The starting design is a 112-residue nanobody (VHH) modelled against a TraR/DksA family transcriptional regulator. Every structure and effect described here comes from computational prediction of the interface, not from measurement.

Target: MTDTTSQPFTKDELVEIRAGLAQQAATLRHDLADTRSDIDGITQDSGSAAGDDLADSGSKIFEREQEMYVAEQISESLSQVLFAIERIDEGTYGICEDCGLQIGRERLEAYPRATLCMSCKKRRAREG

Starting design: EVQLVESGGGLVQAGGSLRLSCVASGITDPSAPMAWYRQPPGNERDWVATIKDEETQYADSVKGRFTVSRDNAKNTLYLQMNSLEPEDTATYYCWDNPNRIWGQGTLVTVSS

The predicted pose of the binder on its target:
Amino acid sequence: MTDTTSQPFTKDELVEIRAGLAQQAATLRHDLADTRSDIDGITQDSGSAAGDDLADSGSKIFEREQEMYVAEQISESLSQVLFAIERIDEGTYGICEDCGLQIGRERLEAYPRATLCMSCKKRRAREG
Amino acid sequence: EVQLVESGGGLVQAGGSLRLSCVASGITDPSAPMAWYRQPPGNERDWVATIKDEETQYADSVKGRFTVSRDNAKNTLYLQMNSLEPEDTATYYCWDNPNRIWGQGTLVTVSS
Repeated sequence: MTDTTSQPFTKDELVEIRAGLAQQAATLRHDLADTRSDIDGITQDSGSAAGDDLADSGSKIFEREQEMYVAEQISESLSQVLFAIERIDEGTYGICEDCGLQIGRERLEAYPRATLCMSCKKRRAREG
Repeated sequence: EVQLVESGGGLVQAGGSLRLSCVASGITDPSAPMAWYRQPPGNERDWVATIKDEETQYADSVKGRFTVSRDNAKNTLYLQMNSLEPEDTATYYCWDNPNRIWGQGTLVTVSS
């Protein structure tokens, strides 16, 4: 049974959680840099095309938009990870944004960047 | 802008009682969750009690001894602390969940 009781993480446990989040942030920064390099490559190819047909130009525009969407997703994930680290440093990690109760240990161990307890997450999903 | 000011802390002997107050200004949703936390010297901030609407929840270490309540007309959150023990010694903080802000804290020292 998932327990949402008041047991906070110990100082040592928070250090370990923070280290895992920092590792995730490093991975996401690397992925973001790779995606930005891919976007730059598409931009250079577009700038060199002379006399090509419209289908070629449209394909490169679509490809660039797909890579920009990927970059946005990575950036959002990175922001979530950094916010979780910030909450650890502020002493507010694990406080549910909607109900103010402690998010369960099991949930935070599985999803260290969670900002909602399971009950509030399910409620938001039903409401849309 | 929301601001929280705690008061009522002090020195008390074990077995004694104290009542803490947290006056909130700028609150726009008086039914939103508010809580008390405490930070023992040299330790992390621990959850103590939460009130949302009229529902209350307590940390196991304080159940039966502490009571959280709220006076919405005065925008004031209270913590009645009875049967105080030396391990209750801490700086007590008021927490406003929607705005994610702390008060300045009020020190409670329980002597044996």

Numbering runs sequentially along each chain, without an antibody scheme. The binder sits mainly on a target loop spanning T92 to L101. All three CDRs touch this loop, as do framework Y37 and W102, while framework E44 meets target K11. Each variant is compared with its parent, the best design up to that point.

## Variant 1: T50→R and N97→Y

Binder T50 in CDR2 rests on target L101, while N97 in CDR3 touches target G100 and hydrogen-bonds to the backbone of target C96 and E97. Together the edits leave the predicted hold on the target looser, and the parent stays. No reliable pose emerges. The larger side chains may crowd the loop, but their effects cannot be separated.

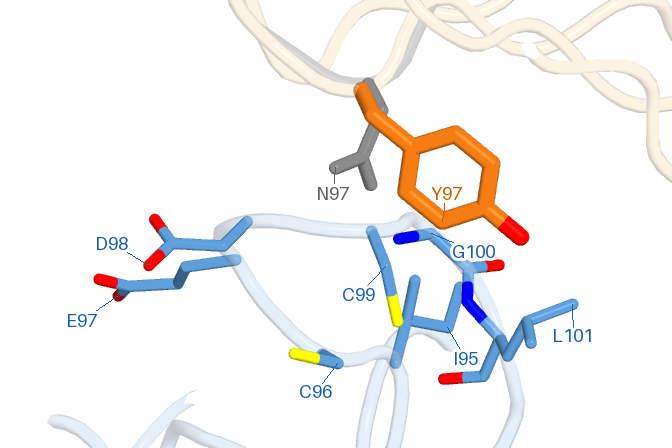
N97→Y is overlaid on the parent's pose near target I95 to L101, with the old side chain gray, the new one orange and target residues blue. Each close-up shows one of several predicted models, with close polar atoms joined by dashes; some don't hold up in repeat predictions, and the text doesn't count them.

## Variant 2: P33→K

Binder P33 in CDR1 lies against target C99 and G100. The edit makes predicted binding weaker and is dropped. The binder cannot be placed with confidence, perhaps because a long, charged side chain suits this small, uncharged patch poorly.

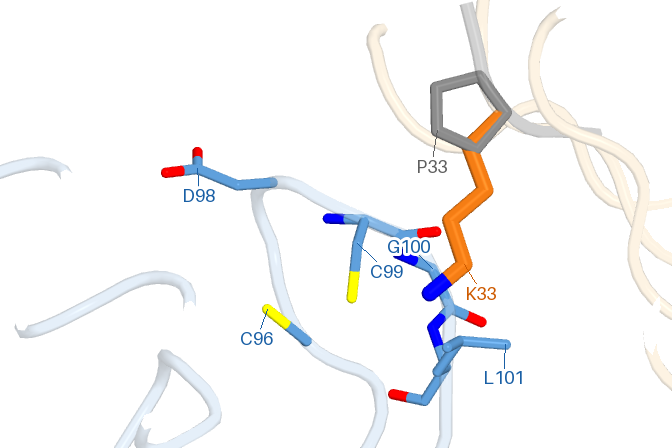
P33→K is overlaid on the parent's pose beside target D98, C99 and G100.

## Variant 3: R100→K

Binder R100 in CDR3 hydrogen-bonds to target T92 and touches target R87 despite their shared charge. The lysine variant is predicted to be a weaker binder than the parent and is set aside. Its pose is uncertain. Lysine keeps the charge, so arginine's reach or its broad hydrogen-bonding guanidinium group may be what matters.

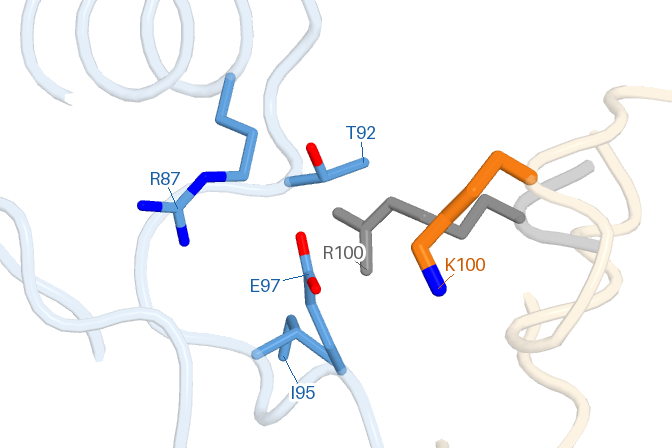
R100→K is shown with target R87, T92, I95 and E97.

## Variant 4: W95→G

Binder W95 in CDR3 covers target T92 and I95. Glycine here seems unfavorable to modelled binding, and tryptophan stays. The variant finds no dependable pose, plausibly because removing the indole ring takes away a broad nonpolar surface.

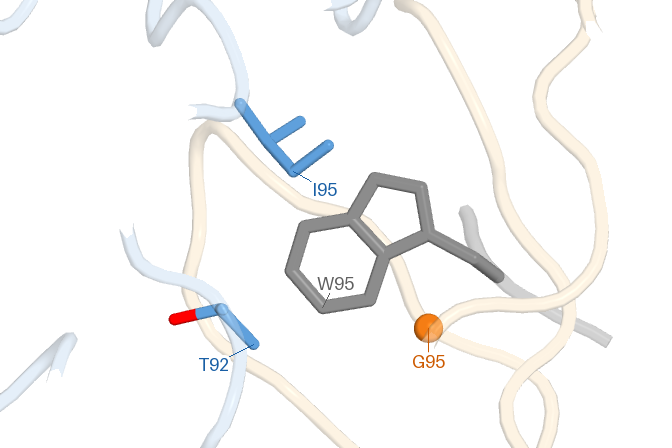
W95→G is shown with target T92 and I95.

## Variant 5: P33→I and N97→D

Binder P33 touches target C99 and G100, and binder N97 bonds to the backbone of target C96 and E97. The pair leaves the predicted hold tighter, and both edits are carried forward.

Binder I33 keeps proline's contacts, while D97 trades the backbone bonds for a salt bridge with target R87. Elsewhere in the binder, K52 gains contact with target D98, W95 reaches target E90, and T50 leaves target L101. R100 stops resting on target R87 and forms a salt bridge with target E86. Better charge pairing with this target helix is a plausible cause, although neither edit is tested alone.

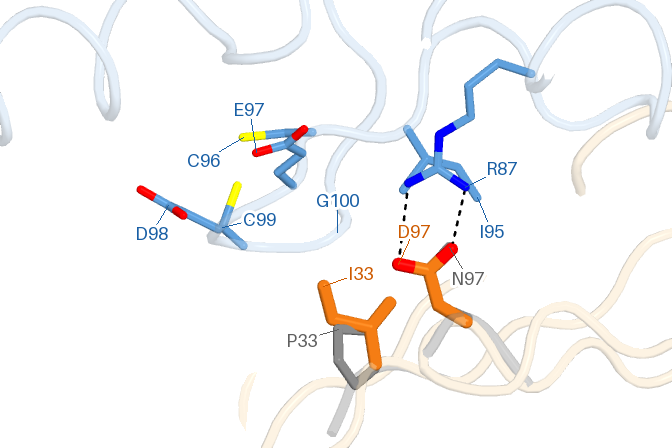
P33→I and N97→D are shown near target R87 and I95 to G100, with the old binder overlaid on the new pose.

## Variant 6: D97→I and R100→S

Binder D97 pairs with target R87, and binder R100 with target E86 and E90. The edits make computed binding far weaker and are discarded. No clear pose remains. Neither replacement is charged, so loss of these salt bridges is the likely reason.

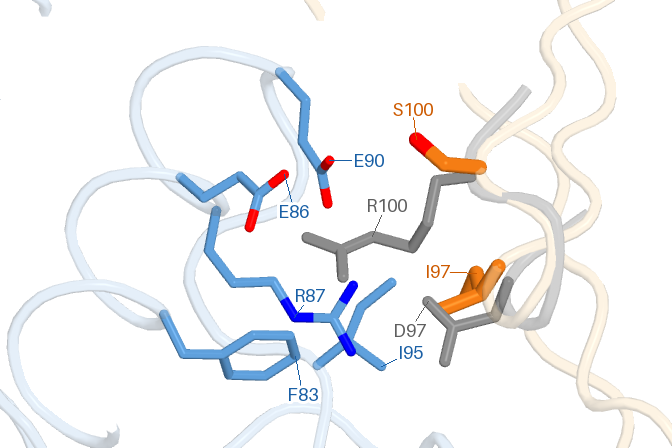
D97→I and R100→S are overlaid on the parent's pose near target F83, E86, R87 and E90.

## Variant 7: K52→I and R100→K

Binder K52 in CDR2 touches target D98 and C99, while binder R100 bridges target E86 and E90. This variant is expected to be a far weaker binder than the parent, which is retained. Its placement is unresolved. The result agrees with the earlier cost of R100→K alone, though losing a positive charge near target D98 may contribute.

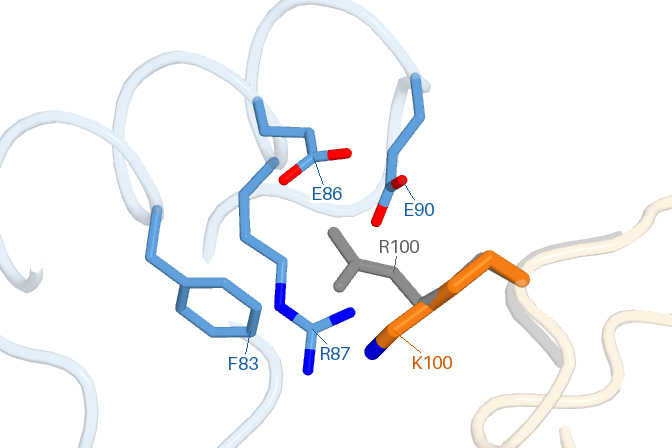
R100→K is overlaid on the parent's pose near target F83, E86, R87 and E90.

## Variant 8: M34→L

Binder M34 in CDR1 makes no consistent contact with the target. Leucine here appears favorable to predicted binding and joins the parent. L34 has no lasting contact either, so contacts do not explain the gain. This position usually points into the nanobody core, where leucine might adjust the support for CDR1.

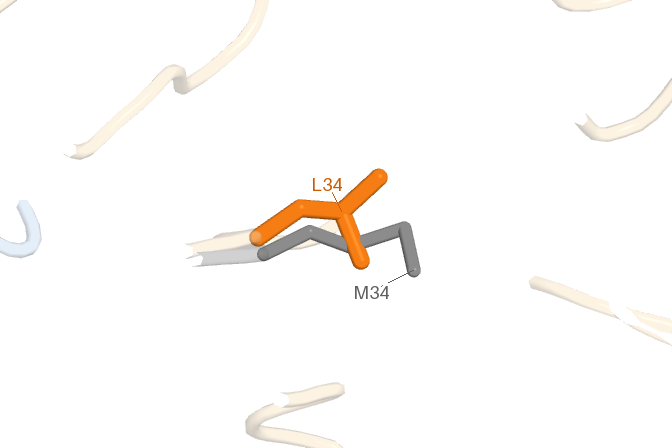
M34→L is shown with no target residue close enough to draw.

## Variant 9: Q57→F

Binder Q57 in CDR2 lies against target L101. The edit leaves the modelled hold much looser and is not kept. The complex has no trustworthy pose. Although phenylalanine often pairs well with leucine, its rigid ring may not fit where flexible, polar glutamine does.

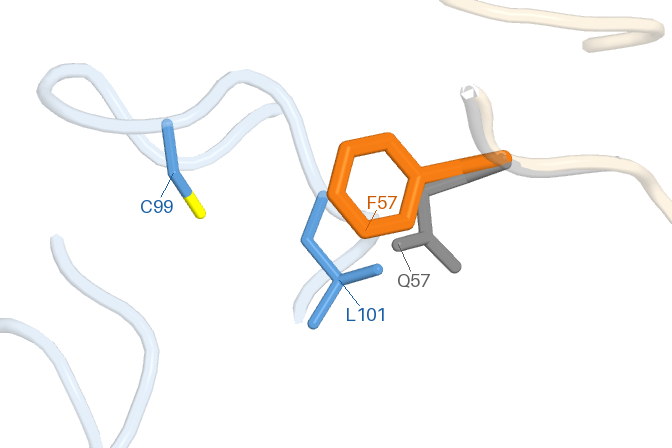
Q57→F is overlaid on the parent's pose beside target C99 and L101.

## Variant 10: K52→F and R100→L

In this parent, binder K52 touches target C99, while binder R100 leans on target F83 and forms salt bridges with target E86 and E90. The edits make predicted binding much weaker, and the parent stands. No settled pose is found. Leucine could offer nonpolar contact but cannot pair with the glutamates, a likely cost that is inseparable here from the effect of K52→F.

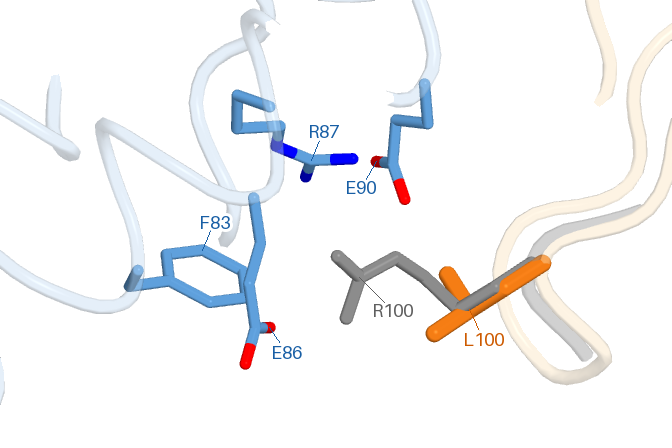
R100→L is overlaid on the parent's pose near target F83, E86, R87 and E90.

## Variant 11: T56→I

Binder T56 in CDR2 has no persistent contact with the target. The isoleucine variant is computed to be a weaker binder than the parent and is dropped. I56 likewise makes no regular contact, so the interface offers no direct explanation.

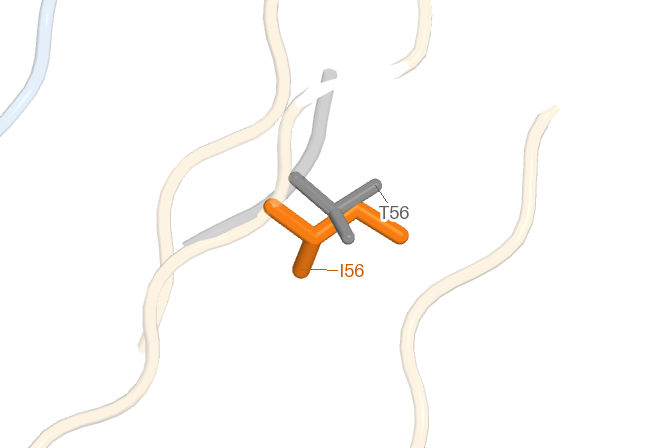
T56→I is shown with no target residue close enough to draw.

## Variant 12: I33→F and T50→N

Binder I33 sits on target C99 and G100, and binder T50 now touches target G100 and hydrogen-bonds to its backbone. The pair seems strongly unfavorable to predicted binding, and neither edit is kept. The variant cannot be positioned reliably. Both sites face the same short stretch of loop, where an aromatic ring might crowd the backbone or asparagine might misalign the hydrogen bond.

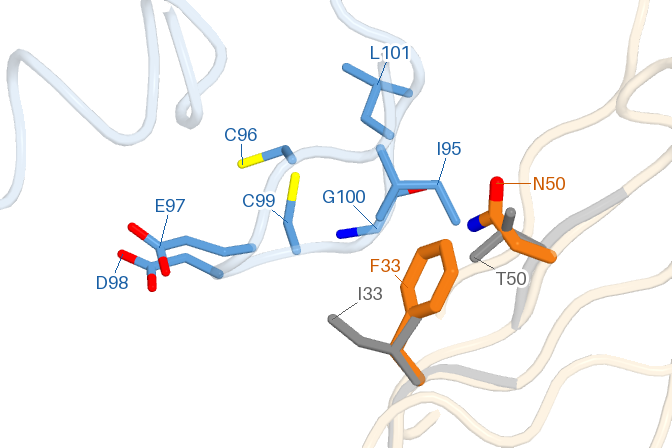
I33→F and T50→N are overlaid on the parent's pose along target I95 to L101.

## Variant 13: I33→P and Q57→S

Binder I33 contacts target C99 and G100, and binder Q57 contacts target L101. Restoring proline while shortening residue 57 leaves the expected hold far looser, so the parent is unchanged. No convincing pose results. Both replacements may offer the loop too little surface, but this pair does not isolate the value of I33.

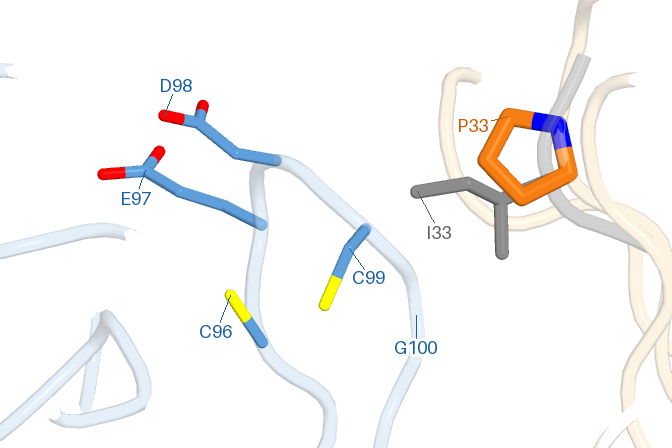
I33→P is overlaid on the parent's pose along target C96 to G100.

## Variant 14: W95→Y

Binder W95 now rests against target E90 and T92. The edit makes modelled binding far weaker and is rejected. The binder's position becomes uncertain. Since glycine and tyrosine both fare worse than tryptophan, the site probably depends on the size and shape of the indole, beyond aromatic character alone.

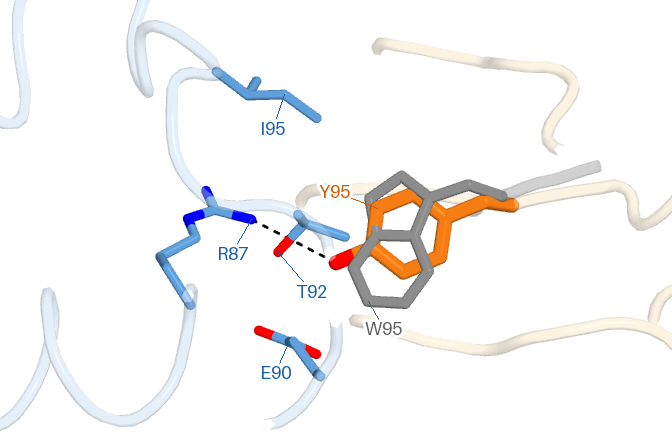
W95→Y is shown with target R87, E90, T92 and I95.

## Variant 15: T50→S and P98→K

Binder T50 touches target G100 and bonds to its backbone, whereas P98 in CDR3 has no stable target contact. This variant is predicted to be a stronger binder than the parent and replaces it.

Binder S50 preserves both interactions, and K98 forms no sustained contact. Binder W47 gains a hydrogen bond to the backbone of target G100, I33 reaches target D98, and D46 meets target P8, while K52 loses target C99. Removing threonine's methyl group may let the target loop settle closer, or replacing proline may relax CDR3. Neither edit can be credited alone.

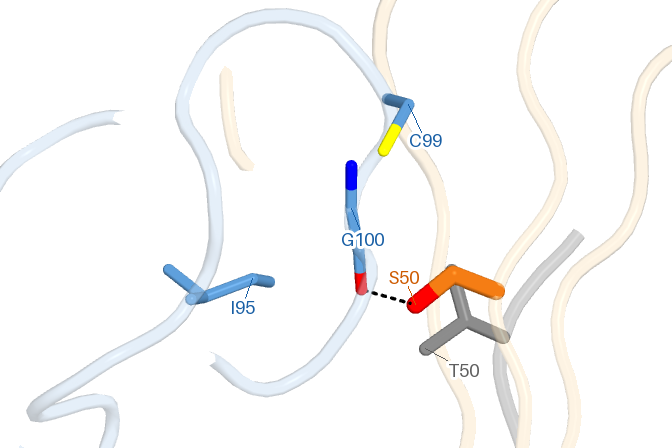
T50→S is shown with target I95, C99 and G100.

## Variant 16: Q57→Y and R100→K

Binder Q57 touches target L101, and binder R100 engages target F83, E86 and E90. Together the edits appear highly unfavorable to computed binding and are not adopted. The pose is poorly defined. Either could be responsible, since an aromatic ring at 57 and lysine at 100 each fare worse as single edits.

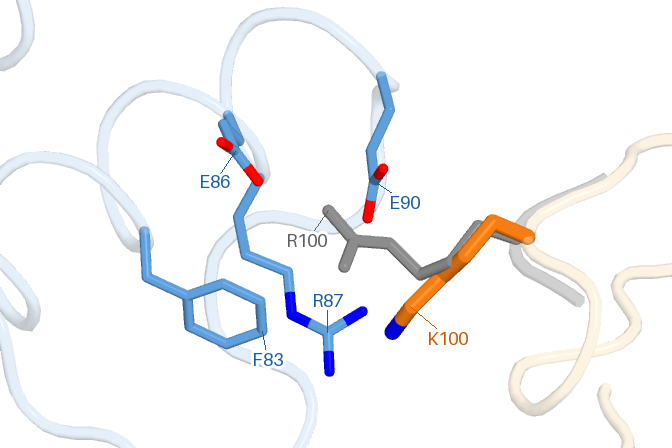
R100→K is overlaid on the parent's pose near target F83, E86, R87 and E90.

## The resulting design and the target's preferences

The best design is variant 15, which carries P33→I, M34→L, T50→S, N97→D and P98→K. Its predicted binding is far stronger than that of the starting design, and its interface is modelled with moderate confidence.

Final design: EVQLVESGGGLVQAGGSLRLSCVASGITDPSAILAWYRQPPGNERDWVASIKDEETQYADSVKGRFTVSRDNAKNTLYLQMNSLEPEDTATYYCWDDKNRIWGQGTLVTVSS

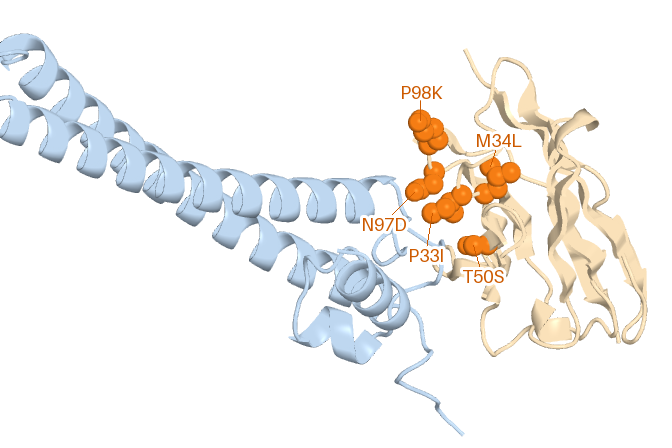
The final complex is shown with the target pale blue, the binder pale orange and side chains that differ from the start as orange spheres.

Against the target helix, the predictions favor complementary charges in CDR3: aspartate at binder position 97 for target R87, and arginine at 100 for target E86 and E90. They also favor tryptophan at 95, spanning target E90 and T92. Against the target loop from E97 to L101, they favor modest side chains: isoleucine at 33, a small hydroxyl residue at 50 and glutamine at 57. Binder framework residues, including W47 and W102, add contacts but are never varied. Binder L34 helps without steady target contact, while support for I33, S50, D97 and K98 comes only from paired edits.

The predictions argue against replacing binder R100, even with lysine, or W95, even with tyrosine. They also disfavor lysine at 33 and aromatic rings at 57 and, on the less direct evidence of paired edits, a ring as bulky as phenylalanine at 33, larger residues at 50 and loss of the negative charge at 97.